# A nanobody against a bS18 acetyltransferase, side chain by side chain

Our target was the [ribosomal protein bS18]-alanine N-acetyltransferase of Jeotgalibaca. The site ran across several strands and their neighbouring loops and helical surface, mixing hydrophobic side chains with charged and polar ones.

The target sequence: MISDNIRVLALTDAEAILTICLDANAGETTWKLSSFERDLENIYNVYLGYEEADTLVGFIGCSLMFETLAINNFAVLSSHKRQGIGEKLLQGLLAYGKEKGVENFILEVRVSNEAAIALYKKYGFIEIDIRKNYYEQPVEDAYIFQLTLGKE

The starting nanobody: EVQLVESGGGLVQPGGSLTLSCAASGFTSNAPLLAWYRQAPGKKRELVAGIIGGVLTTYMDSVKGRFTISRDNAKNSVYLQMNSLRAEDTAVYYCATNKSGVQFSLNEEDYLWGQGTLVTVSS

In silico complex, binder last:
């Protein structure tokens, strides 16, 4: 069920998204403003944002590939964490994907990200692989998580 | 620099089969996306099939059930088995990937691309 605070983001939201990523990653990110702008212009990419008092405080971004949705960006401002915003964003994206006929959701997550892992498992994502040294700065393994939606 | 080389294209009759191969030099198994794209004359290049996160396969609707993407990590190779070919499958087929350790994205400008292999389906 999509929350009333959630909306689809557009090109004009690119700076707000970058700000959230910089906050969530201690002032560092591998993506530039232009990277988010290109993602937002791509018709196969969708970003959902969570707003409070007309201020974007979290977002979740994905790429829609046929029956598969790959979650590729997910962050909440540090000042707004532990308020269920991440859960609402994930619920909104799952609902969006179901409406679009998505059968599989897939993502990568640092093995150290206990909060995200717990959230994904709560919604039925399961570990299907571990990719060694997948991330850099710092080097870290990634879990590959998948949620498969069945009609059976 | 990693290079991708496609092979296996050719002329085939409707209903026939072909196996496309993509050999990579220096290619790592951690690429977020391994994909086959195709481009018919005068048309945009389109995603046909992909392996996401090294494990999950996905297919465009018109090829689902007819095409199978697979990989052989020992040979640094990606394959596309194409069965029940139709005239509309005629295109240049390209192998594509993005770098390992890069967040998954459909920003094709940053992909490594092969030179392509022509598949012609005609009676």
């Amino acid at each position: 069920m999509i929350s009333d605070n959630i909306r689809v983001l557009a090109l004009t939201d690119a700076e707000a998204i970058l700000t959230i990523c910089l906050d969530a990653n201690a002032g560092e990110t591998t993506w530039k403003l232009s990277s988010f702008e290109r993602d937002l212009e791509n018709i196969y990419n969708v970003y959902l944002g969570y707003e409070e008092a007309d201020t974007l405080v979290g977002f979740i971004g994905c790429s829609l590939m046929f029956e598969t949705l790959a979650i590729n960006n997910f962050a909440v401002l540090s000042s707004h964490k532990r308020q269920g915003i991440g859960e609402k964003l994930l619920q909104g994206l799952l609902a969006y994907g179901k409406e679009k006929g998505v059968e599989n959701f897939i993502l990568e997550v640092r093995v150290s990200n206990e909060a995200a892992i717990a959230l994904y498992k709560k919604y039925g994502f399961i570990e299907i692989d571990i990719r060694k040294n997948y991330y850099e700065q710092p080097v870290e393994d990634a879990y590959i998580f998948q949620l498969t939606l069945g009609k059976e | 620099e990693v290079q991708l080389v496609e092979s296996g294209g050719g002329l085939v009759q409707p209903g026939g089969s072909l196996t496309l191969s993509c050999a990579a030099s220096g290619f790592t198994s951690n690429a977020p996306l391994l994909a086959w794209y195709r481009q018919a004359p005068g048309k945009k290049r389109e995603l046909v099939a992909g392996i996401i996160g090294g494990v999950l396969t996905t297919y465009m609707d018109s090829v689902k059930g007819r095409f199978t993407i697979s990989r052989d990590n020992a040979k640094n190779s990606v394959y596309l088995q194409m069965n029940s070919l139709r005239a509309e499958d005629t295109a240049v087929y390209y192998c594509a990937t993005n770098k390992s350790g890069v967040q998954f994205s459909l920003n094709e400008e940053d992909y490594l691309w092969g030179q392509g292999t022509l598949v012609t389906v005609s009676s």

Every structure and every change in binding here was computed, and none was measured. Numbering runs sequentially along each chain, without an antibody scheme. Replacements were always in the binder, and each design was built on the running best and compared with it.

## CDR1 and CDR3

We begin with P32→I and Q103→Y. The proline, in CDR1, had rested against target Y134, while the glutamine, in CDR3, hydrogen-bonded to the backbone of target N72.

The result was a predicted loss, so the starting nanobody stayed. I32 still met Y134, and Y103 lay against target W31 and N72 without the hydrogen bond. Perhaps the ring was a poor trade for that bond, though either replacement could have been responsible.

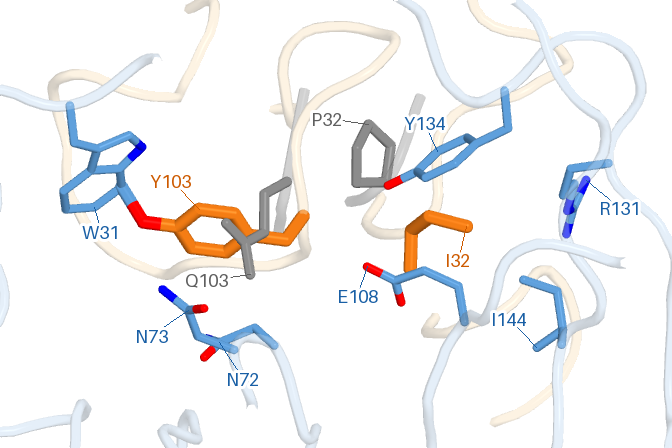
Q103→Y and P32→I near target W31, N72 and Y134, with old side chains gray, new ones orange and target residues blue. In every panel, a dashed line is a polar contact in that particular model; the discussion ignores those that don't recur across predictions.

The next design paired S29→L with Q103→R. S29 had made a backbone hydrogen bond with target R131, and Q103 had its bond to target N72.

This brought a predicted gain and became the running best. R103 hydrogen-bonded to target N73, whereas L29 found no lasting partner and binder N30 lost its bond to target K132. Since CDR1 shed contacts, the arginine seemed the likelier contributor.

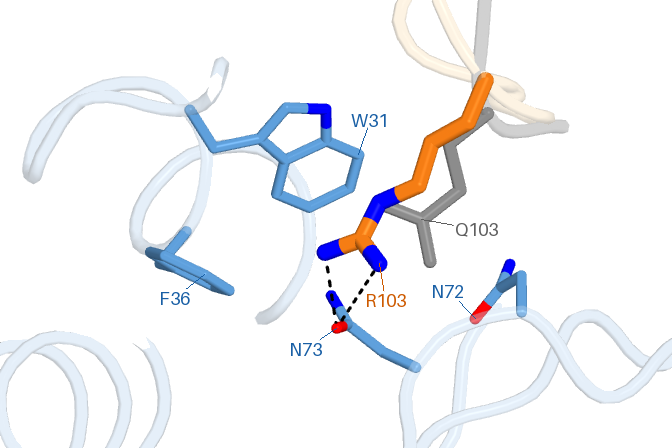
Q103→R beside target W31, F36, N72 and N73.

Then F104→L and L106→F exchanged two CDR3 side chains. F104 had covered target S63, M65, A70 and N72; L106 had touched target Y44, S63 and M65, with a backbone bond to N42.

A predicted loss followed, and the exchange was dropped. L104 gained a backbone bond to target Y134 but packed only against A70, while F106 lost Y44 and N42. Shape apparently mattered here, beyond hydrophobicity alone.

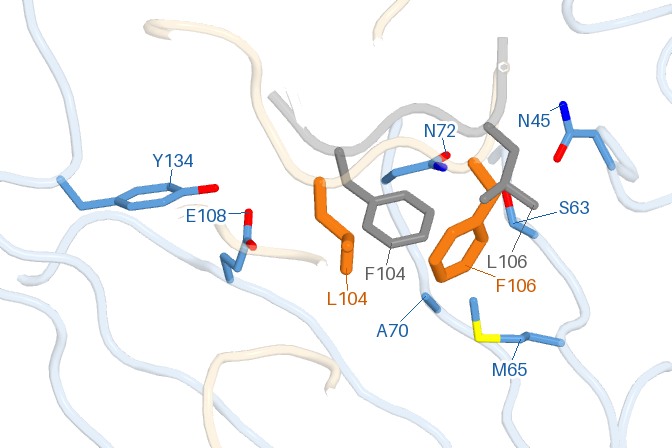
F104→L and L106→F among target S63, M65, A70 and Y134.

## CDR2 and CDR3 over the strands

I52→K, R103→S and L106→Y came together. I52 had sat against target M65, T68 and I106, R103 had bonded to target N73, and L106 had occupied its patch by target Y44.

The predicted loss was large, and none was kept. K52 lost T68, S103 only grazed the target, and Y106 exchanged Y44 and N42 for target N72. Placing a charge against hydrophobic residues may have compounded the missing contacts.

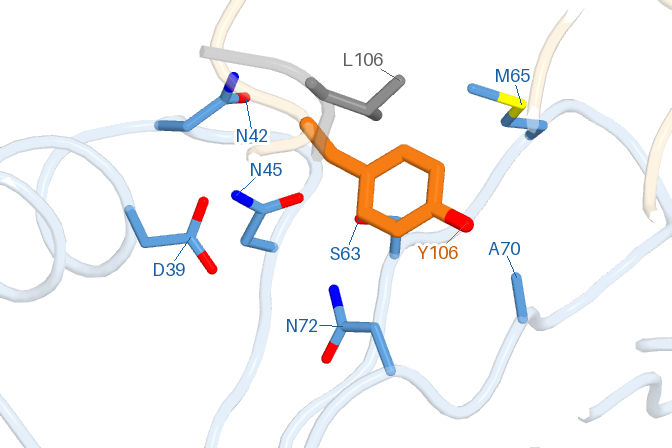
L106→Y near target N42, S63, M65 and N72.

Now consider G53→Y with R103→H. The glycine had offered only a backbone bond to target R131, and the arginine had its bond to target N73.

Here we saw a predicted gain, and both replacements went forward. Y53 kept the backbone bond, spread across target I106, E108, R131 and I144, and hydrogen-bonded to E108. H103 settled against target E108, Y134 and Y135. Tyrosine plausibly suited this mixed surface, offering a ring to the isoleucines and a hydroxyl for polar contact.

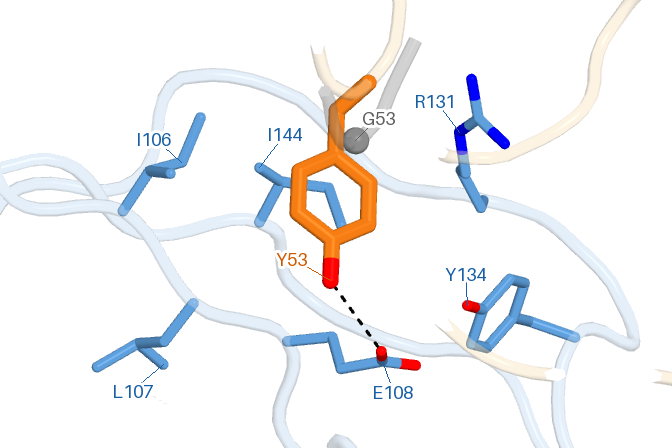
G53→Y with target I106, E108, R131 and I144.

Another design combined T58→Y, F104→S and E109→V. T58 had touched target F66 and hydrogen-bonded to E67 and the M65 backbone. F104 had lain on target M65 and A70, and E109 had formed a salt bridge with target R38.

It was set aside with a large predicted loss. The binder shifted, Y58 made neither hydrogen bond, and S104 and V109 hardly reached the target. With several anchors disturbed at once, the cost could not be assigned to one.

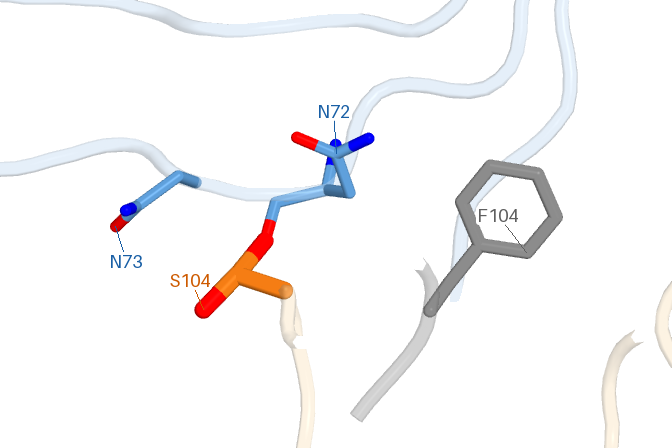
F104→S near target N72 and N73, with the old binder laid onto the new pose.

What about I52→V, T57→Y and H103→P? I52 had contacted target M65, T68 and I106, T57 had merely brushed target E67 and T68, and H103 had met target E108, Y134 and Y135.

Predicted binding was about unchanged, and the running best stood. V52 retained only M65, P103 only Y134, and Y57 remained peripheral. A new backbone bond from binder F104 to target Y134 may have offset the reduced packing.

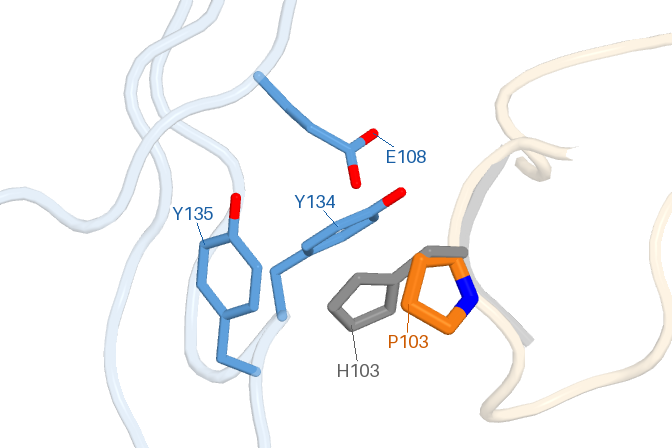
H103→P beside target E108, Y134 and Y135.

N30→Q and T58→S followed. N30 had a backbone bond with target R131, and T58 had its contacts with target M65, F66 and E67.

The prediction came out level, so neither was adopted. Q30 preserved the backbone bond, and S58 kept both hydrogen bonds while letting go of F66. This suggested that the small hydroxyl side chain at 58 could do without threonine's methyl group.

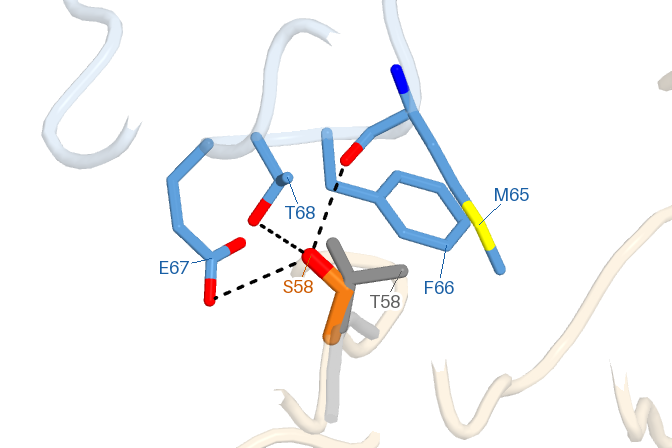
T58→S alongside target M65, F66, E67 and T68.

## The helical edge and the surface around target E108

We turn to H103→F and E109→Y. The histidine had packed against target E108, Y134 and Y135, and the glutamate had paired with target R38.

Together they gave a predicted loss and were discarded. F103 lay against target W31 and N73 instead, while Y109 touched R38 without a salt bridge. The larger, nonpolar ring may have fitted poorly beside the acidic E108.

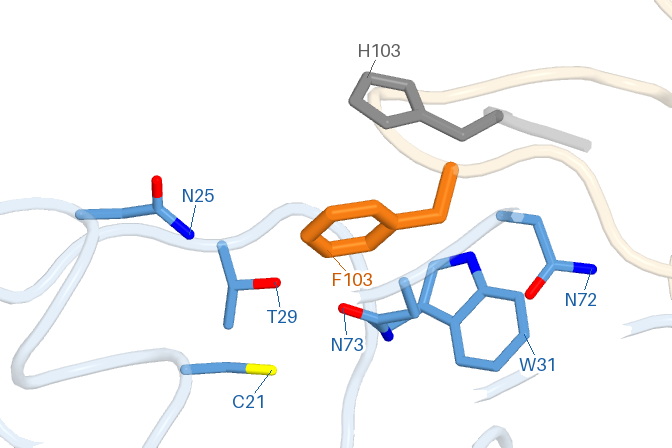
H103→F near target W31, N72 and N73, with the old binder superimposed on the new pose.

The next replacements were L56→T and N107→Q. L56 had leaned on the target's N104, I106 and Q146; binder N107 had touched and hydrogen-bonded to target D39.

Neither a gain nor a loss was predicted, leaving the running best in place. T56 gave up I106 but hydrogen-bonded to Q146, and Q107 bonded to both D39 and the backbone of target S35. New polar contacts seemed to balance lost packing.

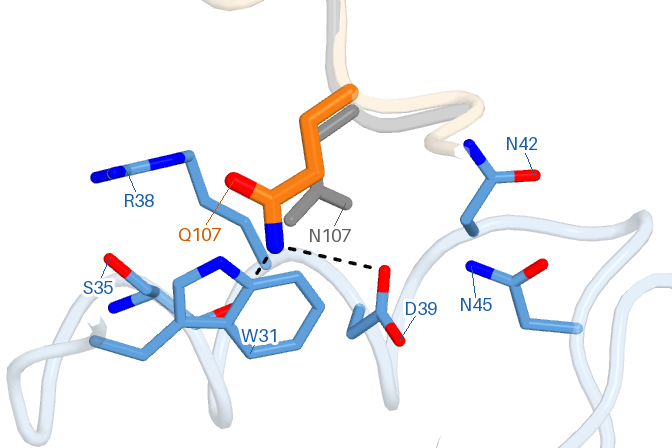
N107→Q among target S35, R38, D39 and N42.

Y59→F was then combined with H103→W. Y59 had only skimmed target F66 and E67, while H103 had sat by target E108, Y134 and Y135.

This pair showed a predicted loss and went no further. F59 remained marginal. W103 touched target N73 and Y134, and binder Y53 lost its backbone bond to target R131. Bulk at 103 was the likelier problem, consistent with the earlier tyrosine and phenylalanine designs.

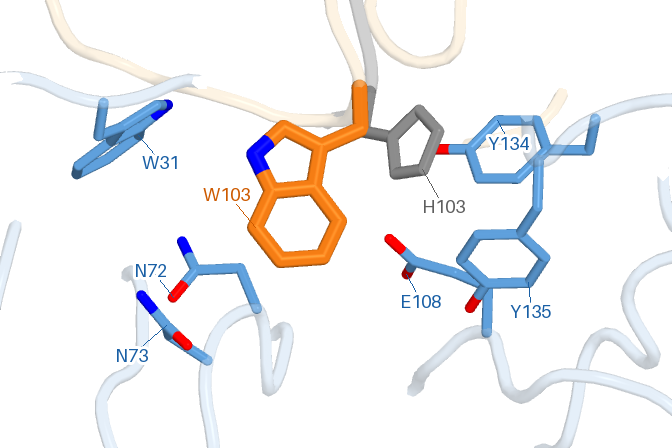
H103→W with target N73, E108, Y134 and Y135.

Take next Y53→N, F104→N and N107→S. Y53 had spanned target I106, E108, R131 and I144, F104 had covered target M65 and A70, and N107 had engaged target D39.

A large predicted loss ruled this design out. N53 preserved the hydrogen bonds but packed only against the isoleucines. Binder N104 left M65 and A70 for target N72, and S107 held D39 through a backbone bond. Small polar side chains apparently could not stand in for the aromatic surfaces.

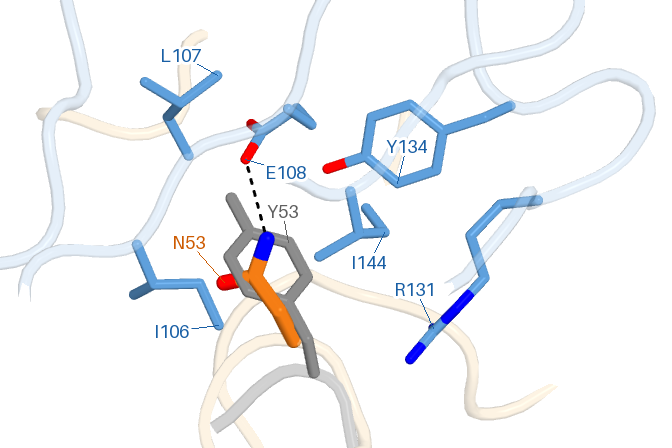
Y53→N against target I106, E108, R131 and I144.

Then came Y59→I, H103→R and E109→Q. Y59 had been at the fringe of target F66 and E67, H103 against target E108, Y134 and Y135, and E109 in its salt bridge with target R38.

The outcome was a predicted gain, making this the running best. R103 kept the histidine's partners and added a salt bridge to E108, while binder F104 gained a backbone bond to target Y134. Q109 still touched R38 without the bridge, and I59 stayed peripheral. The new charge pair was a plausible explanation, although no design isolated it.

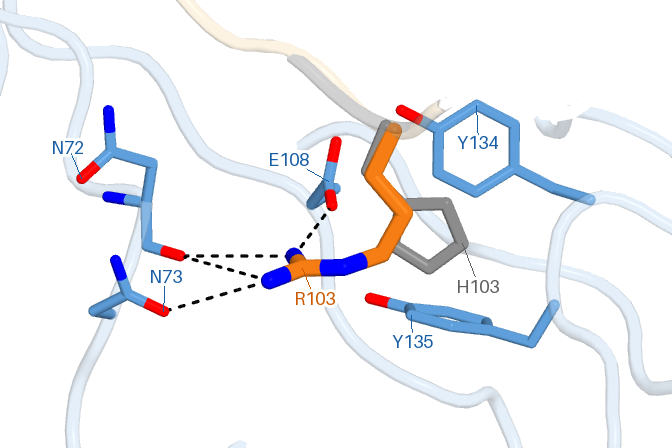
H103→R beside target E108, Y134 and Y135.

## Around target M65 and the neighbouring strands

T58→N came with the reversal Q109→E. T58 had hydrogen-bonded to target E67 and the M65 backbone, and Q109 had rested on target R38.

The design registered a predicted loss and was not retained. E109 recovered its salt bridge, but N58 traded both of threonine's bonds for one to target T68. Since serine had kept those bonds and been tolerated, their absence probably mattered.

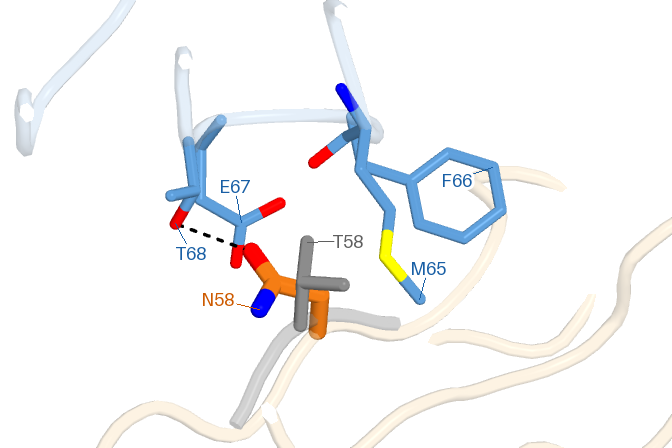
T58→N near target M65, F66, E67 and T68.

Within CDR2, Y53→K was paired with L56→I. The tyrosine had covered target I106, E108, R131 and I144, and the leucine had touched target N104, I106 and Q146.

The running best stayed, because the predicted loss was large. K53 formed a salt bridge with E108 and bonded to target N72, but abandoned R131 and I144. I56 lost target N104, and binder P32 and L47 also shed contacts. A complementary charge seemingly could not repay the lost ring.

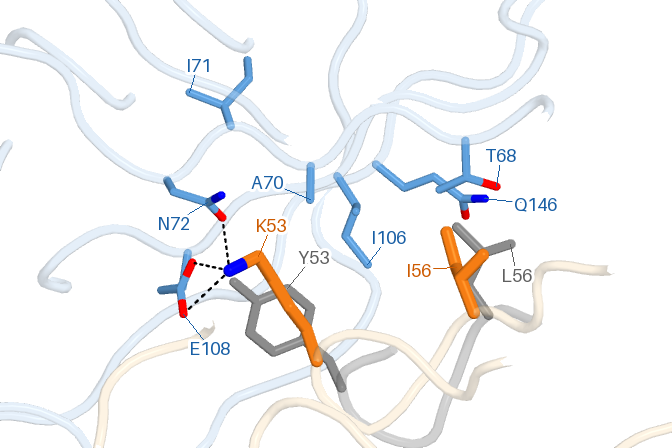
Y53→K and L56→I among target N72, I106, E108 and Q146.

In CDR3, F104→L accompanied N107→E. F104 had packed against target S63, M65 and A70, with a backbone bond to Y134. N107 had by now only glancing contact with target S35, R38, D39 and N42.

This produced a predicted loss, and both were left behind. L104 moved toward target Y44, E107 met R38, and binder R103 lost target Y134 and Y135. The phenylalanine may have helped hold the loop in position.

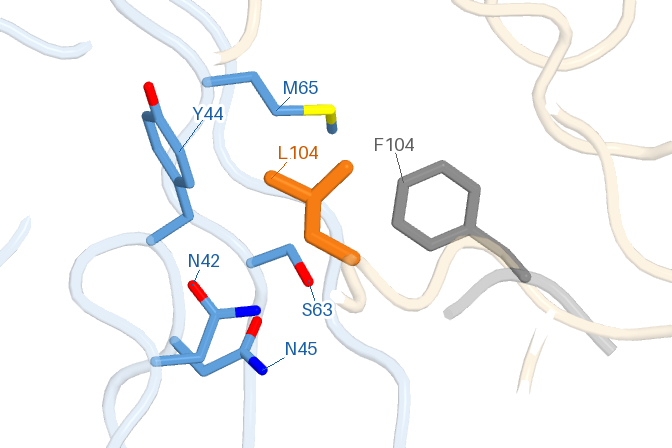
F104→L near target Y44, S63 and M65, with the old binder laid onto the new pose.

Y53→H was tried with N107→L. Y53 had its broad footprint around target E108 and R131, while N107 had lain loosely near target D39.

A large loss was predicted, so the running best held. The binder shifted; H53 kept the E108 hydrogen bond but lost R131, and L107 had no stable partner. Binder P32 and R103 both left target Y134. Like asparagine and lysine, histidine may have covered too little of the tyrosine's patch.

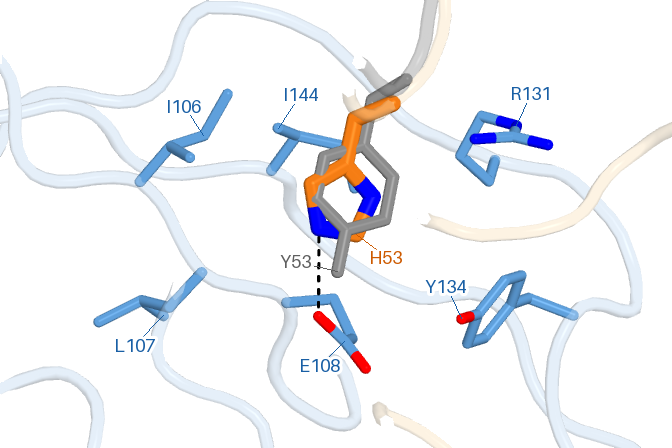
Y53→H with target I106, E108, R131 and I144.

## The whole interface

The best design overall carried S29→L, G53→Y, Y59→I, Q103→R and E109→Q. It showed a large predicted gain over the start, with a confidently modelled interface.

Its sequence: EVQLVESGGGLVQPGGSLTLSCAASGFTLNAPLLAWYRQAPGKKRELVAGIIYGVLTTIMDSVKGRFTISRDNAKNSVYLQMNSLRAEDTAVYYCATNKSGVRFSLNEQDYLWGQGTLVTVSS

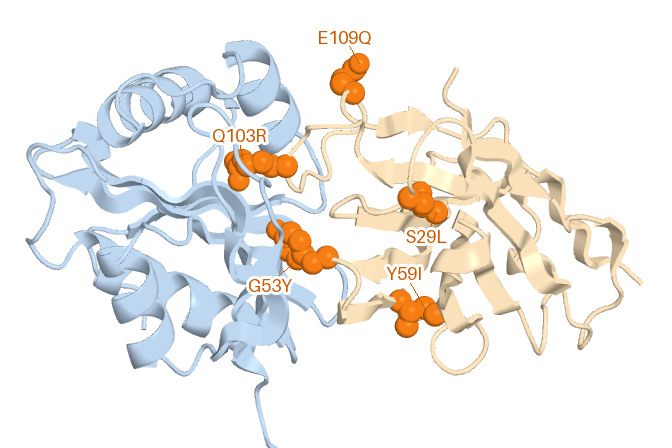
The final complex, with the target pale blue, the binder pale orange and side chains that differ from the start as orange spheres.

So what did this target want? Replacements always came in groups, so these lessons are inferences. The predictions favored tyrosine at binder position 53, spanning target I106, E108, R131 and I144. They favored phenylalanine at 104 and leucine at 106 around target M65, supported by hydrophobic binder residues L47, I52 and M60. At 58 they preferred a small hydroxyl side chain able to bond to target E67 and the M65 backbone, and at 103 an arginine within reach of target E108.

Binder positions 56 and 107 accepted some polar alternatives, and a salt bridge from 109 appeared dispensable. The predictions argued against large aromatic rings at 58, 103 or 106, against lysine at 52, and most consistently against giving up the binder's Y53 or F104.